The target was a polyketide cyclase from Emticicia.

Target sequence: MSVTQEPITDDVPAIITTRVIEVSKGTLFKAYSDPEILAQWWGPKGFTNTFHEFDFNPDGQWNFIMRGPDGKDYKNKIVFREIVPLEKIVFDHASGPYYKGTVTFTDTDQPNCTQLSYAMILESPKVYNNLKDFIAGANEENFDRLEETLSKLTKK

Starting minibinder sequence: SKREELERLIEKIINLLDLVADKHPELKEDVEEGKEFLRELLEDIEEVDDELLEELRRLLRPLSYSFMFYGPDYDSFFAAMRAMRRRFRRQQ

Backbone model:
Amino acid sequence: MSVTQEPITDDVPAIITTRVIEVSKGTLFKAYSDPEILAQWWGPKGFTNTFHEFDFNPDGQWNFIMRGPDGKDYKNKIVFREIVPLEKIVFDHASGPYYKGTVTFTDTDQPNCTQLSYAMILESPKVYNNLKDFIAGANEENFDRLEETLSKLTKK
Amino acid sequence: SKREELERLIEKIINLLDLVADKHPELKEDVEEGKEFLRELLEDIEEVDDELLEELRRLLRPLSYSFMFYGPDYDSFFAAMRAMRRRFRRQQ
């Protein structure tokens, strides 16, 4: 008999997106923890969000609908796993496709500039090999939207 | 070249459709039908016009997003592929 020995996440490289953003850790962390802010920017270009549940705690559920550029609704479920205020958010995208996301907030040498890193580990090497460039591009679009949203909140 | 770009696009869509079938076994027949159409395009690639090329490009994003989010309405997706196949055959 075959024991379940298929690697799921540990053998798949992370897709990592990193930026230095000209806001404090507090402001940047709030963009993830405040559902009214998060809904404005989550997802790549062309997506909009409707949140049904947002429990920003370990094992809390985030249930939401994304409307894509095709005009169709996509149901999503994320389960938060670890939340270290101002430092780290770990979550699982649990509604298939399955992936693990890790968001990291790191101080820089300059005040009010924070290094933001987002690491995605996809469900399999086949998914990674076929989609890494597409997903990296989508995450760059997502961070563009984050910076636009933060600009509106801080008035520059 | 444009020919090489189209071949790469079609091959990418085929690869993503295989991943869809792995994830959604109930869609295996739809996936195989879609792949048959894409293979027809590869065999007769000079007959693929700009409109069809653009429709193929528009398939790539929903398939790719299905590996980040819940996927598109697959019934509508495969119906669009069948419509493209019918139009392509009429042009032959």
């Amino acid at each position: 008999m075959s024991v379940t020995q298929e690697p799921i996440t540990d053998d798949v490289p992370a897709i990592i997106t990193t930026r230095v953003i000209e806001v404090s850790k507090g402001t940047l962390f709030k963009a993830y923890s405040d559902p009214e802010i998060l809904a404005q920017w989550w997802g790549p270009k062309g997506f909009t969000n409707t949140f049904h549940e947002f429990d920003f705690n370990p094992d809390g559920q985030w249930n939401f609908i994304m409307r894509g550029p095709d005009g169709k609704d996509y149901k999503n479920k994320i389960v938060f796993r670890e939340i270290v205020p101002l430092e780290k958010i770990v979550f699982d995208h649990a509604s298939g496709p399955y992936y693990k996301g890790t968001v990291t907030f790191t101080d820089t040498d300059q005040p009010n500039c924070t290094q933001l890193s987002y690491a995605m580990i996809l469900e399999s090497p086949k998914v990674y090999n076929n989609l890494k460039d597409f997903i990296a591009g989508a995450n760059e679009e997502n961070f563009d939207r984050l910076e636009e949203t933060l600009s509106k909140l801080t008035k520059k | 070249s444009k020919r090489e770009e189209l071949e790469r696009l079609i091959e990418k869509i085929i690869n993503l459709l295989d991943l869809v079938a792995d994830k959604h076994p109930e869609l295996k027949e739809d996936v195989e039908e879609g792949k048959e159409f894409l293979r027809e395009l590869l065999e007769d690639i000079e007959e693929v016009d700009d409109e069809l090329l653009e429709e193929l490009r528009r398939l790539l994003r929903p398939l790719s997003y299905s590996f980040m989010f819940y996927g598109p309405d697959y019934d509508s997706f495969f119906a669009a592929m069948r419509a493209m196949r019918r139009r392509f055959r009429r042009q032959q």

All structures, and every verdict on whether a mutation strengthened, weakened or preserved binding, were computed rather than measured.

## Trial 1: Position 68

Mutating binder methionine 68 to tryptophan greatly reduced predicted binding. From helix 3, the methionine had rested against target Phe134, Ile135 and Ala138, whereas the mutant could not be placed reliably. A rigid double ring was probably too bulky for a site that accommodated a flexible chain. The starting design remained the reference.

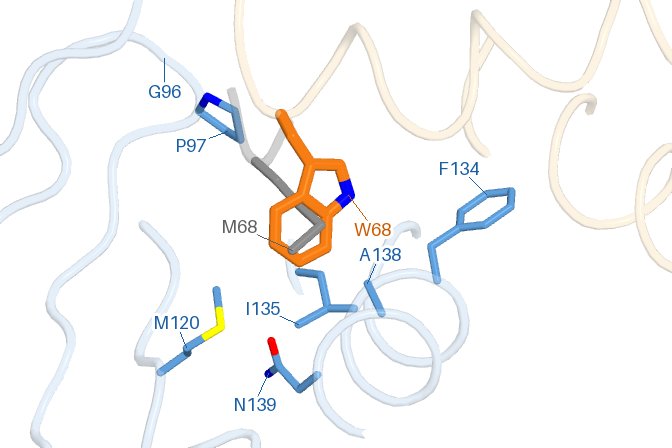
Methionine 68 to tryptophan near target Phe134, Ile135 and Ala138, with the old side chain gray, the new one orange and target residues blue. Throughout, dashed lines are the polar contacts of just the one model drawn; the text goes by what most predictions agree on, which may be fewer bonds.

## Trial 2: Positions 65 and 71

Tyrosine 65 to methionine, together with glycine 71 to serine, came out far behind in the prediction. The helix 3 tyrosine had covered target Pro44, Phe47 and Phe134, while the loop glycine only grazed target Tyr74. No dependable complex emerged, and neither mutation could be blamed separately.

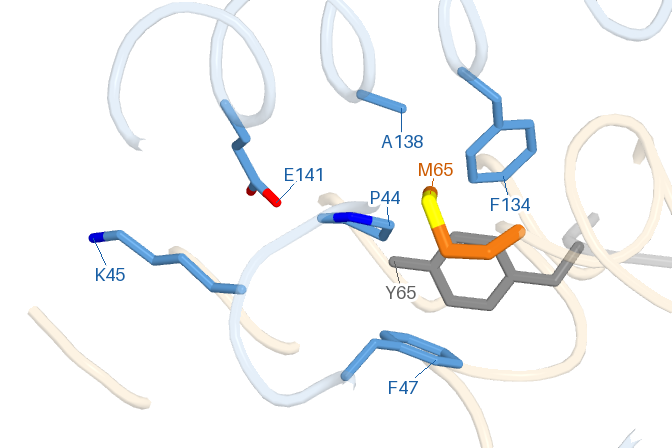
Tyrosine 65 to methionine beside target Pro44, Phe47 and Phe134.

## Trial 3: Positions 66 and 68

Serine 66 to tyrosine plus methionine 68 to phenylalanine was expected to hurt badly. The tyrosine leaned on target Pro97, which the serine had hardly reached, but the phenylalanine kept none of methionine's contacts with target Phe134, Ile135 and Ala138. That hydrophobic loss plausibly outweighed the gain.

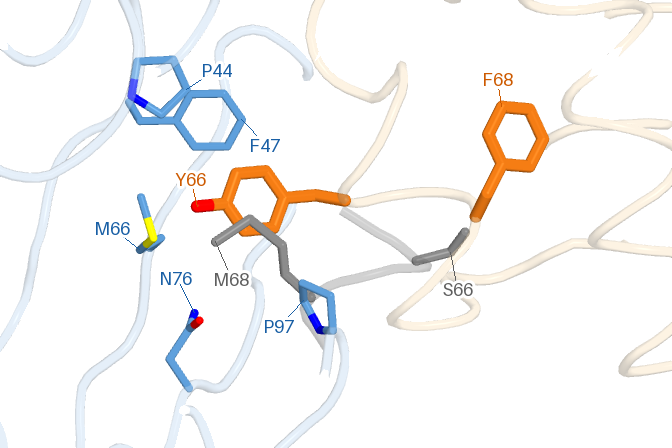
Serine 66 to tyrosine and methionine 68 to phenylalanine, with the old binder overlaid on the new pose near target Phe47, Met66 and Pro97.

## Trial 4: Positions 23 and 67

Lysine 23 to arginine with phenylalanine 67 to tyrosine improved predicted binding, giving a new reference. On helix 1, arginine kept the salt bridge to target Glu123, added a hydrogen bond to the backbone of target Gly96 and lay against Pro97. Its broad, flat guanidinium group suits such combined roles.

The ring at binder position 67 stayed on target Leu131 and exchanged Val127 for Pro97. Binder Asn15 also gained a hydrogen bond to target Asn130, and binder Met68 traded target Ala138 for Pro97, although binder Tyr65 left target Pro44. Closer packing around target Pro97 may explain the gain, which belonged to the pair.

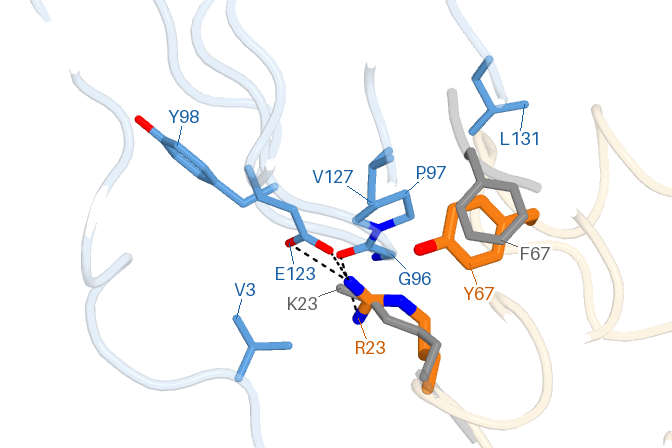
Lysine 23 to arginine and phenylalanine 67 to tyrosine among target Gly96, Pro97, Glu123 and Leu131.

## Trial 5: Positions 16 and 71

Leucine 16 to isoleucine and glycine 71 to serine came out ahead in the prediction, and both joined the reference. The helix 1 isoleucine only brushed target Asn130 and Leu131, where leucine had packed on the latter, but the serine settled against target Tyr74.

Target Lys72 gained hydrogen bonds with binder Ser66 and the Asp73 backbone, losing one with binder Ser76, and binder Phe69 reached target Phe134. Replacing a flexible glycine may have steadied the loop, though serine was not tested alone.

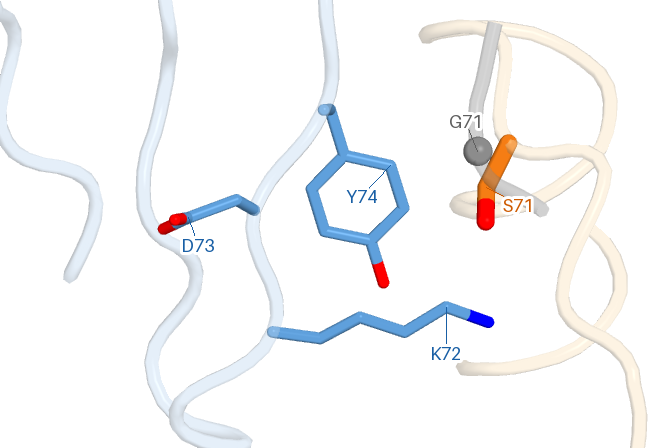
Glycine 71 to serine beside target Lys72, Asp73 and Tyr74.

## Trial 6: Positions 65 and 66

Predicted binding was essentially unchanged by tyrosine 65 to methionine with serine 66 to tyrosine, so the reference stood. Methionine retained target Phe47, Tyr74 and Phe134 but lost Pro69. The new tyrosine replaced a hydrogen bond to target Lys72 with packing against Lys72 and Tyr74, and binder Asp73 formed a salt bridge to that lysine. Gains and losses apparently balanced.

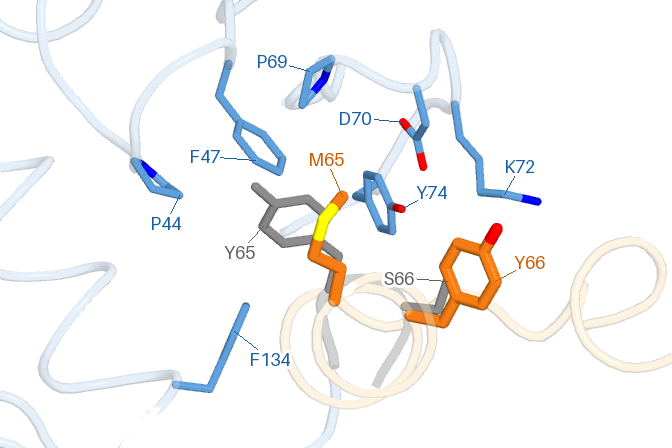
Tyrosine 65 to methionine and serine 66 to tyrosine near target Phe47, Lys72, Tyr74 and Phe134.

## Trial 7: Position 66

On its own, serine 66 to tyrosine reduced predicted binding. The ring met target Tyr74, but target Lys72 lost its hydrogen bonds to both binder position 66 and the binder's Asp73 backbone. Comparison with trial 6 suggested that the bulky ring was easier to accommodate next to a flexible methionine at 65.

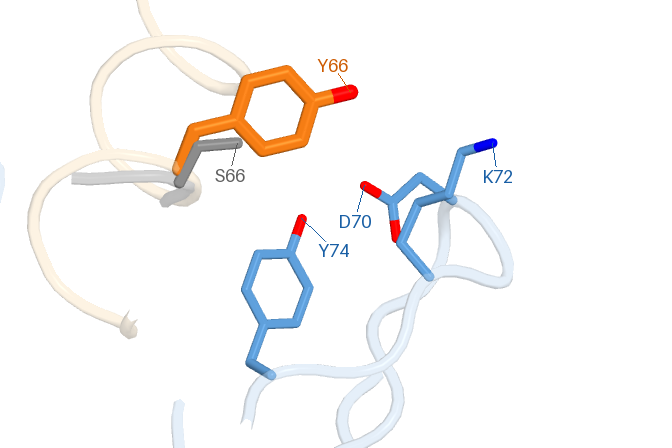
Serine 66 to tyrosine beside target Asp70, Lys72 and Tyr74.

## Trial 8: Positions 19 and 23

Leucine 19 to tryptophan combined with arginine 23 to tyrosine fell far behind in the prediction. Leucine had fitted against target Lys126 and Val127, and arginine had paired with target Glu123. The mutant had no trustworthy placement. Two large rings a helical turn apart may have crowded this face of helix 1.

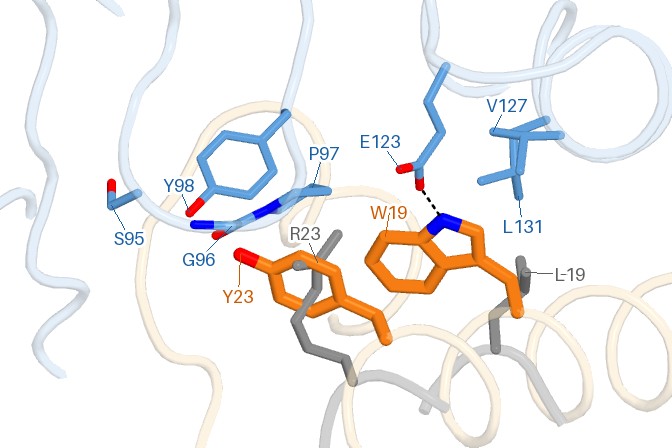
Leucine 19 to tryptophan and arginine 23 to tyrosine near target Pro97, Glu123 and Val127.

## Trial 9: Positions 65 and 66

Tyrosine 65 to leucine with serine 66 to histidine was expected to hurt. Leucine held target Phe47 and Phe134 but missed Pro69 and Tyr74. Histidine merely skimmed target Asp70, Lys72 and Tyr74, and the two hydrogen bonds to that lysine disappeared. A new salt bridge from binder Asp73 apparently could not make up the difference.

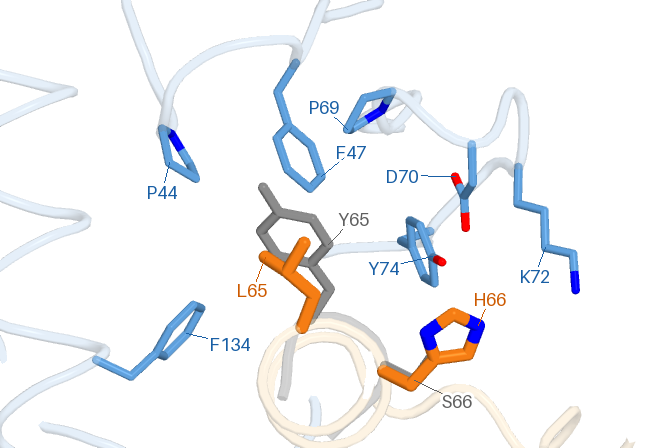
Tyrosine 65 to leucine and serine 66 to histidine near target Phe47, Lys72, Tyr74 and Phe134.

## Trial 10: Position 61

Arginine 61 to glutamate left predicted binding about the same and was not kept. This charge reversal on helix 3 removed a salt bridge to target Glu141, leaving only a glancing contact with target Phe134. The bridge probably contributed little, as is common when water competes for charged groups.

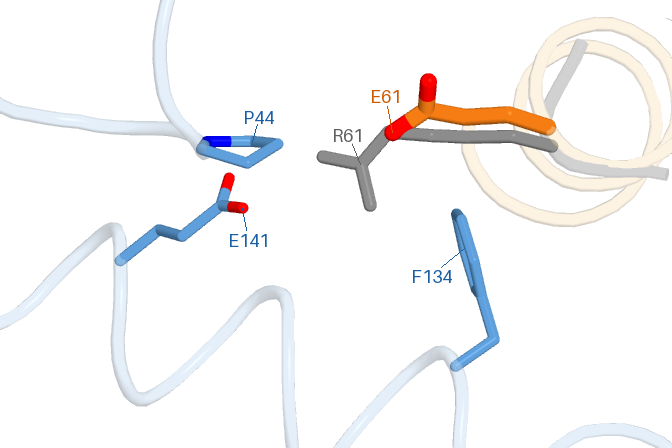
Arginine 61 to glutamate near target Pro44, Phe134 and Glu141.

## Trial 11: Position 23

Arginine 23 to asparagine came out level in the prediction, and the reference kept its arginine. The shorter side chain lost target Gly96, Pro97 and Glu123, while binder Ile16 picked up target Leu131 and binder Tyr65 reached target Asp70. Either these adjustments compensated, or the arginine's contacts mattered less than they appeared to.

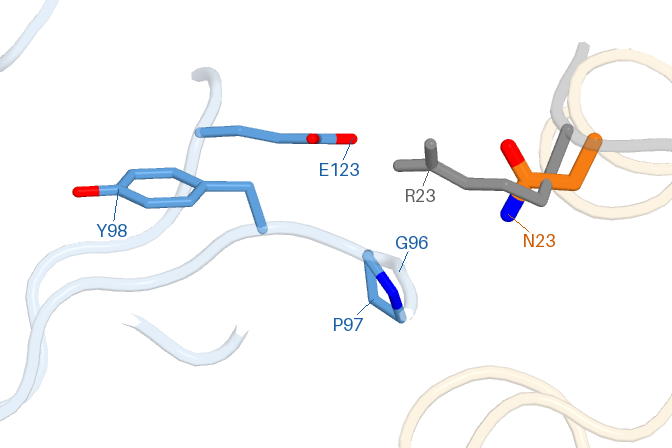
Arginine 23 to asparagine beside target Gly96, Pro97 and Glu123.

## Trial 12: Positions 19 and 61

Predicted binding dropped sharply with leucine 19 to valine plus arginine 61 to glutamate. The binder shifted, with valine contacting target Val127, Asn130 and Leu131 but no longer Lys126. The glutamate had no stable partner, and binder Ser64 and Tyr65 came off target Phe134.

Because the glutamate alone had been neutral, valine or the combination was the likely cause. Leucine's extra reach may have helped hold helix 1 in register.

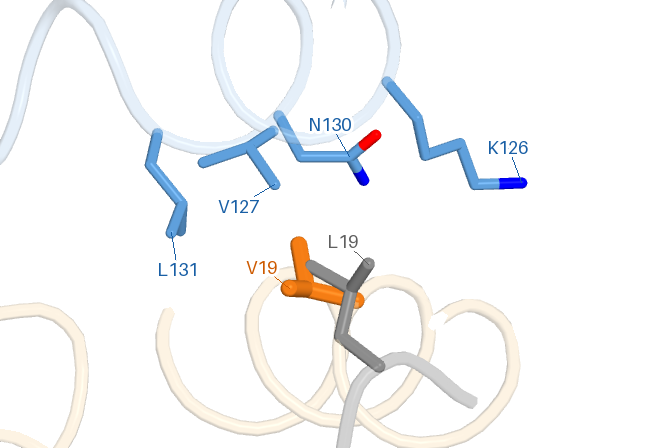
Leucine 19 to valine among target Lys126, Val127, Asn130 and Leu131.

## Trial 13: Position 22

Aspartate 22 to lysine was expected to help, and this design became the reference. The helix 1 aspartate had formed a salt bridge with target Lys126, yet its replacement made no lasting target contact.

The gains lay elsewhere: binder Lys12 paired with target Asp133, binder Ile16 met target Leu131, and binder Tyr65 reached target Asp70. Binder Ser66 now hydrogen bonded to target Tyr74 instead of Lys72. The binder may have settled more favorably, but the contacts at position 22 did not explain the result.

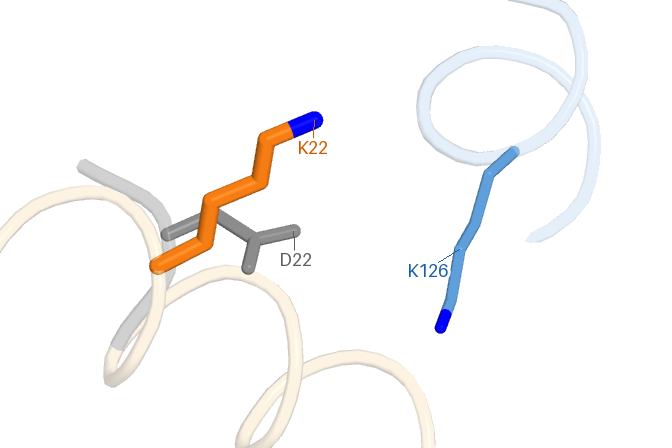
Aspartate 22 to lysine beside target Lys126.

## Trial 14: Positions 61 and 66

Arginine 61 to lysine with serine 66 to tyrosine greatly reduced predicted binding. Lysine preserved the bridge to target Glu141 but lost arginine's packing on target Phe134. Tyrosine exchanged the hydrogen bond to target Tyr74 for packing against Lys72 and Tyr74. The bridge between binder Lys12 and target Asp133 also broke, though these modest changes did not clearly account for so large a drop.

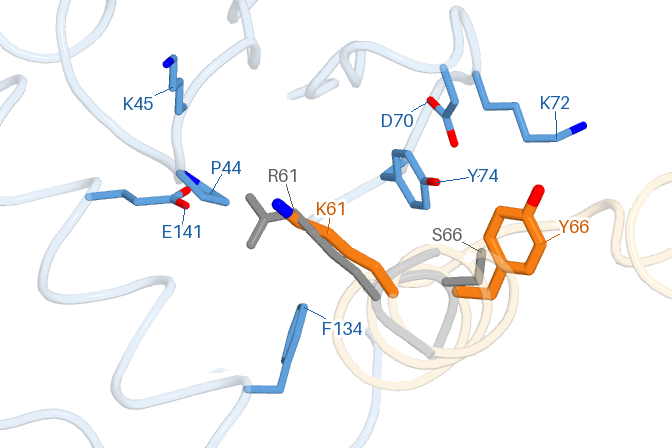
Arginine 61 to lysine and serine 66 to tyrosine near target Lys72, Tyr74, Phe134 and Glu141.

## Trial 15: Position 46

Glutamate 46 to arginine came out far behind in the prediction. This loop residue had no persistent contact with the target, yet the mutant could not be positioned with confidence. The contacts offered no explanation, though disturbing the binder's own fold or charge balance was a possibility.

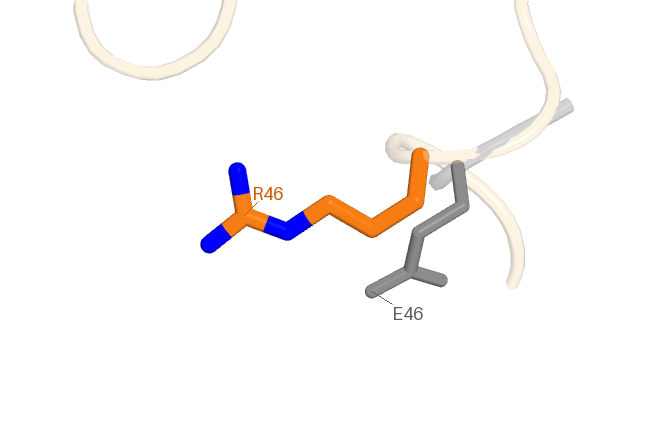
Glutamate 46 to arginine, overlaid on the reference pose, with no target residue near enough to draw.

## Trial 16: Position 66

Serine 66 to tyrosine, tried alone on the current reference, reduced predicted binding. Packing against target Lys72 and Tyr74 replaced the serine's hydrogen bond, and binder Phe69 lost target Phe134. The penalty was smaller than in trial 14, suggesting that lysine at binder position 61 had added to the damage there.

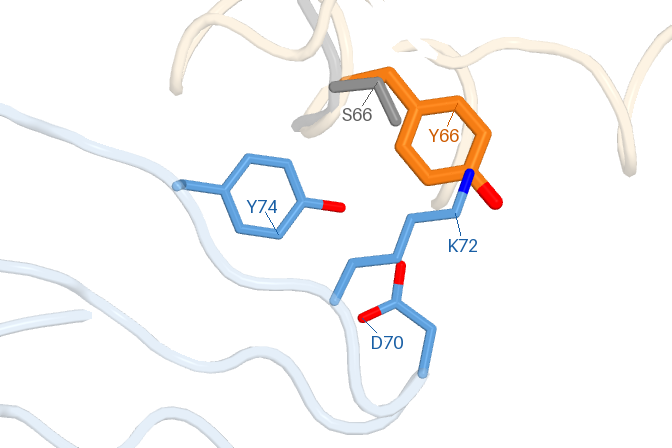
Serine 66 to tyrosine next to target Asp70, Lys72 and Tyr74.

## Trial 17: Positions 61 and 68

Arginine 61 to methionine plus methionine 68 to valine was expected to hurt severely. No reliable complex was obtained. Arginine had engaged target Phe134 and Glu141, while binder Met68 had nestled among target Pro97, Tyr99, Leu131, Phe134 and Ile135. Short, branched valine probably could not fill that pocket, although its effect was not isolated.

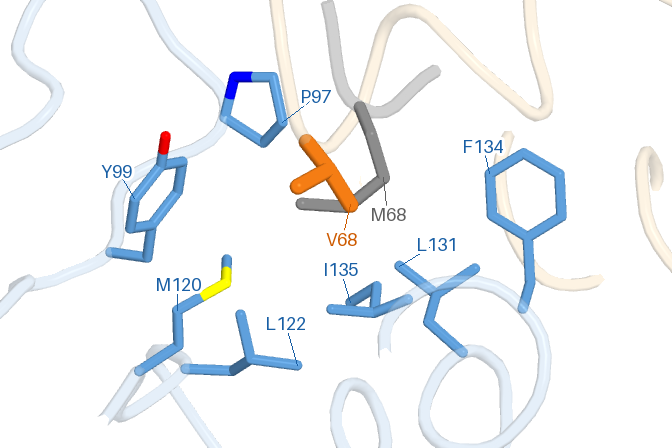
Methionine 68 to valine among target Pro97, Tyr99, Leu131, Phe134 and Ile135.

## The final design

The best design was the reference from trial 13, far ahead of the start in predicted binding and with a confidently modelled interface. It carried leucine 16 to isoleucine, aspartate 22 to lysine, lysine 23 to arginine, phenylalanine 67 to tyrosine and glycine 71 to serine.

Final sequence: SKREELERLIEKIINILDLVAKRHPELKEDVEEGKEFLRELLEDIEEVDDELLEELRRLLRPLSYSYMFYSPDYDSFFAAMRAMRRRFRRQQ

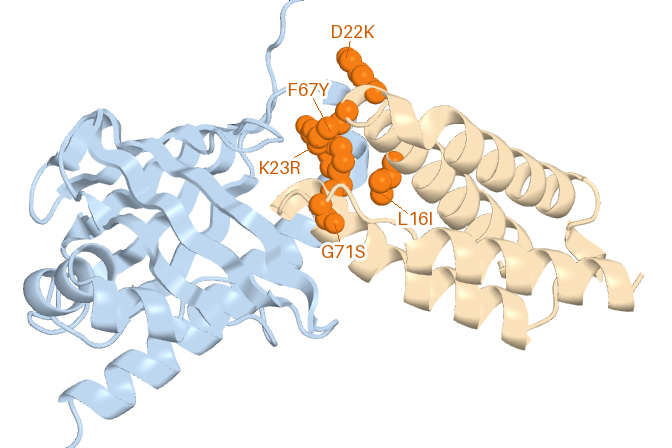
The final complex, with the target pale blue, the binder pale orange and side chains that differ from the start as orange spheres.

The predictions favored a hydrophobic center on binder helix 3. Flexible Met68 occupied the pocket by target Phe134 and Ile135, binder Tyr65 and Phe69 covered target Phe47, Tyr74 and Phe134, and binder Tyr67 lay on target Pro97, Val127 and Leu131. Beside target Tyr74, the favored designs carried small, polar serines at 66 and 71.

On helix 1, the predictions favored leucine at 19 against target Lys126 and Val127, and lysine over aspartate at 22. The salt bridges from binder Arg23 and Arg61 could each be lost at little predicted cost. The changes to avoid, some seen only in pairs, were aromatic or short branched residues at 68, valine or tryptophan at 19, arginine at 46, and a ring at 66, which was tolerated only alongside methionine at 65.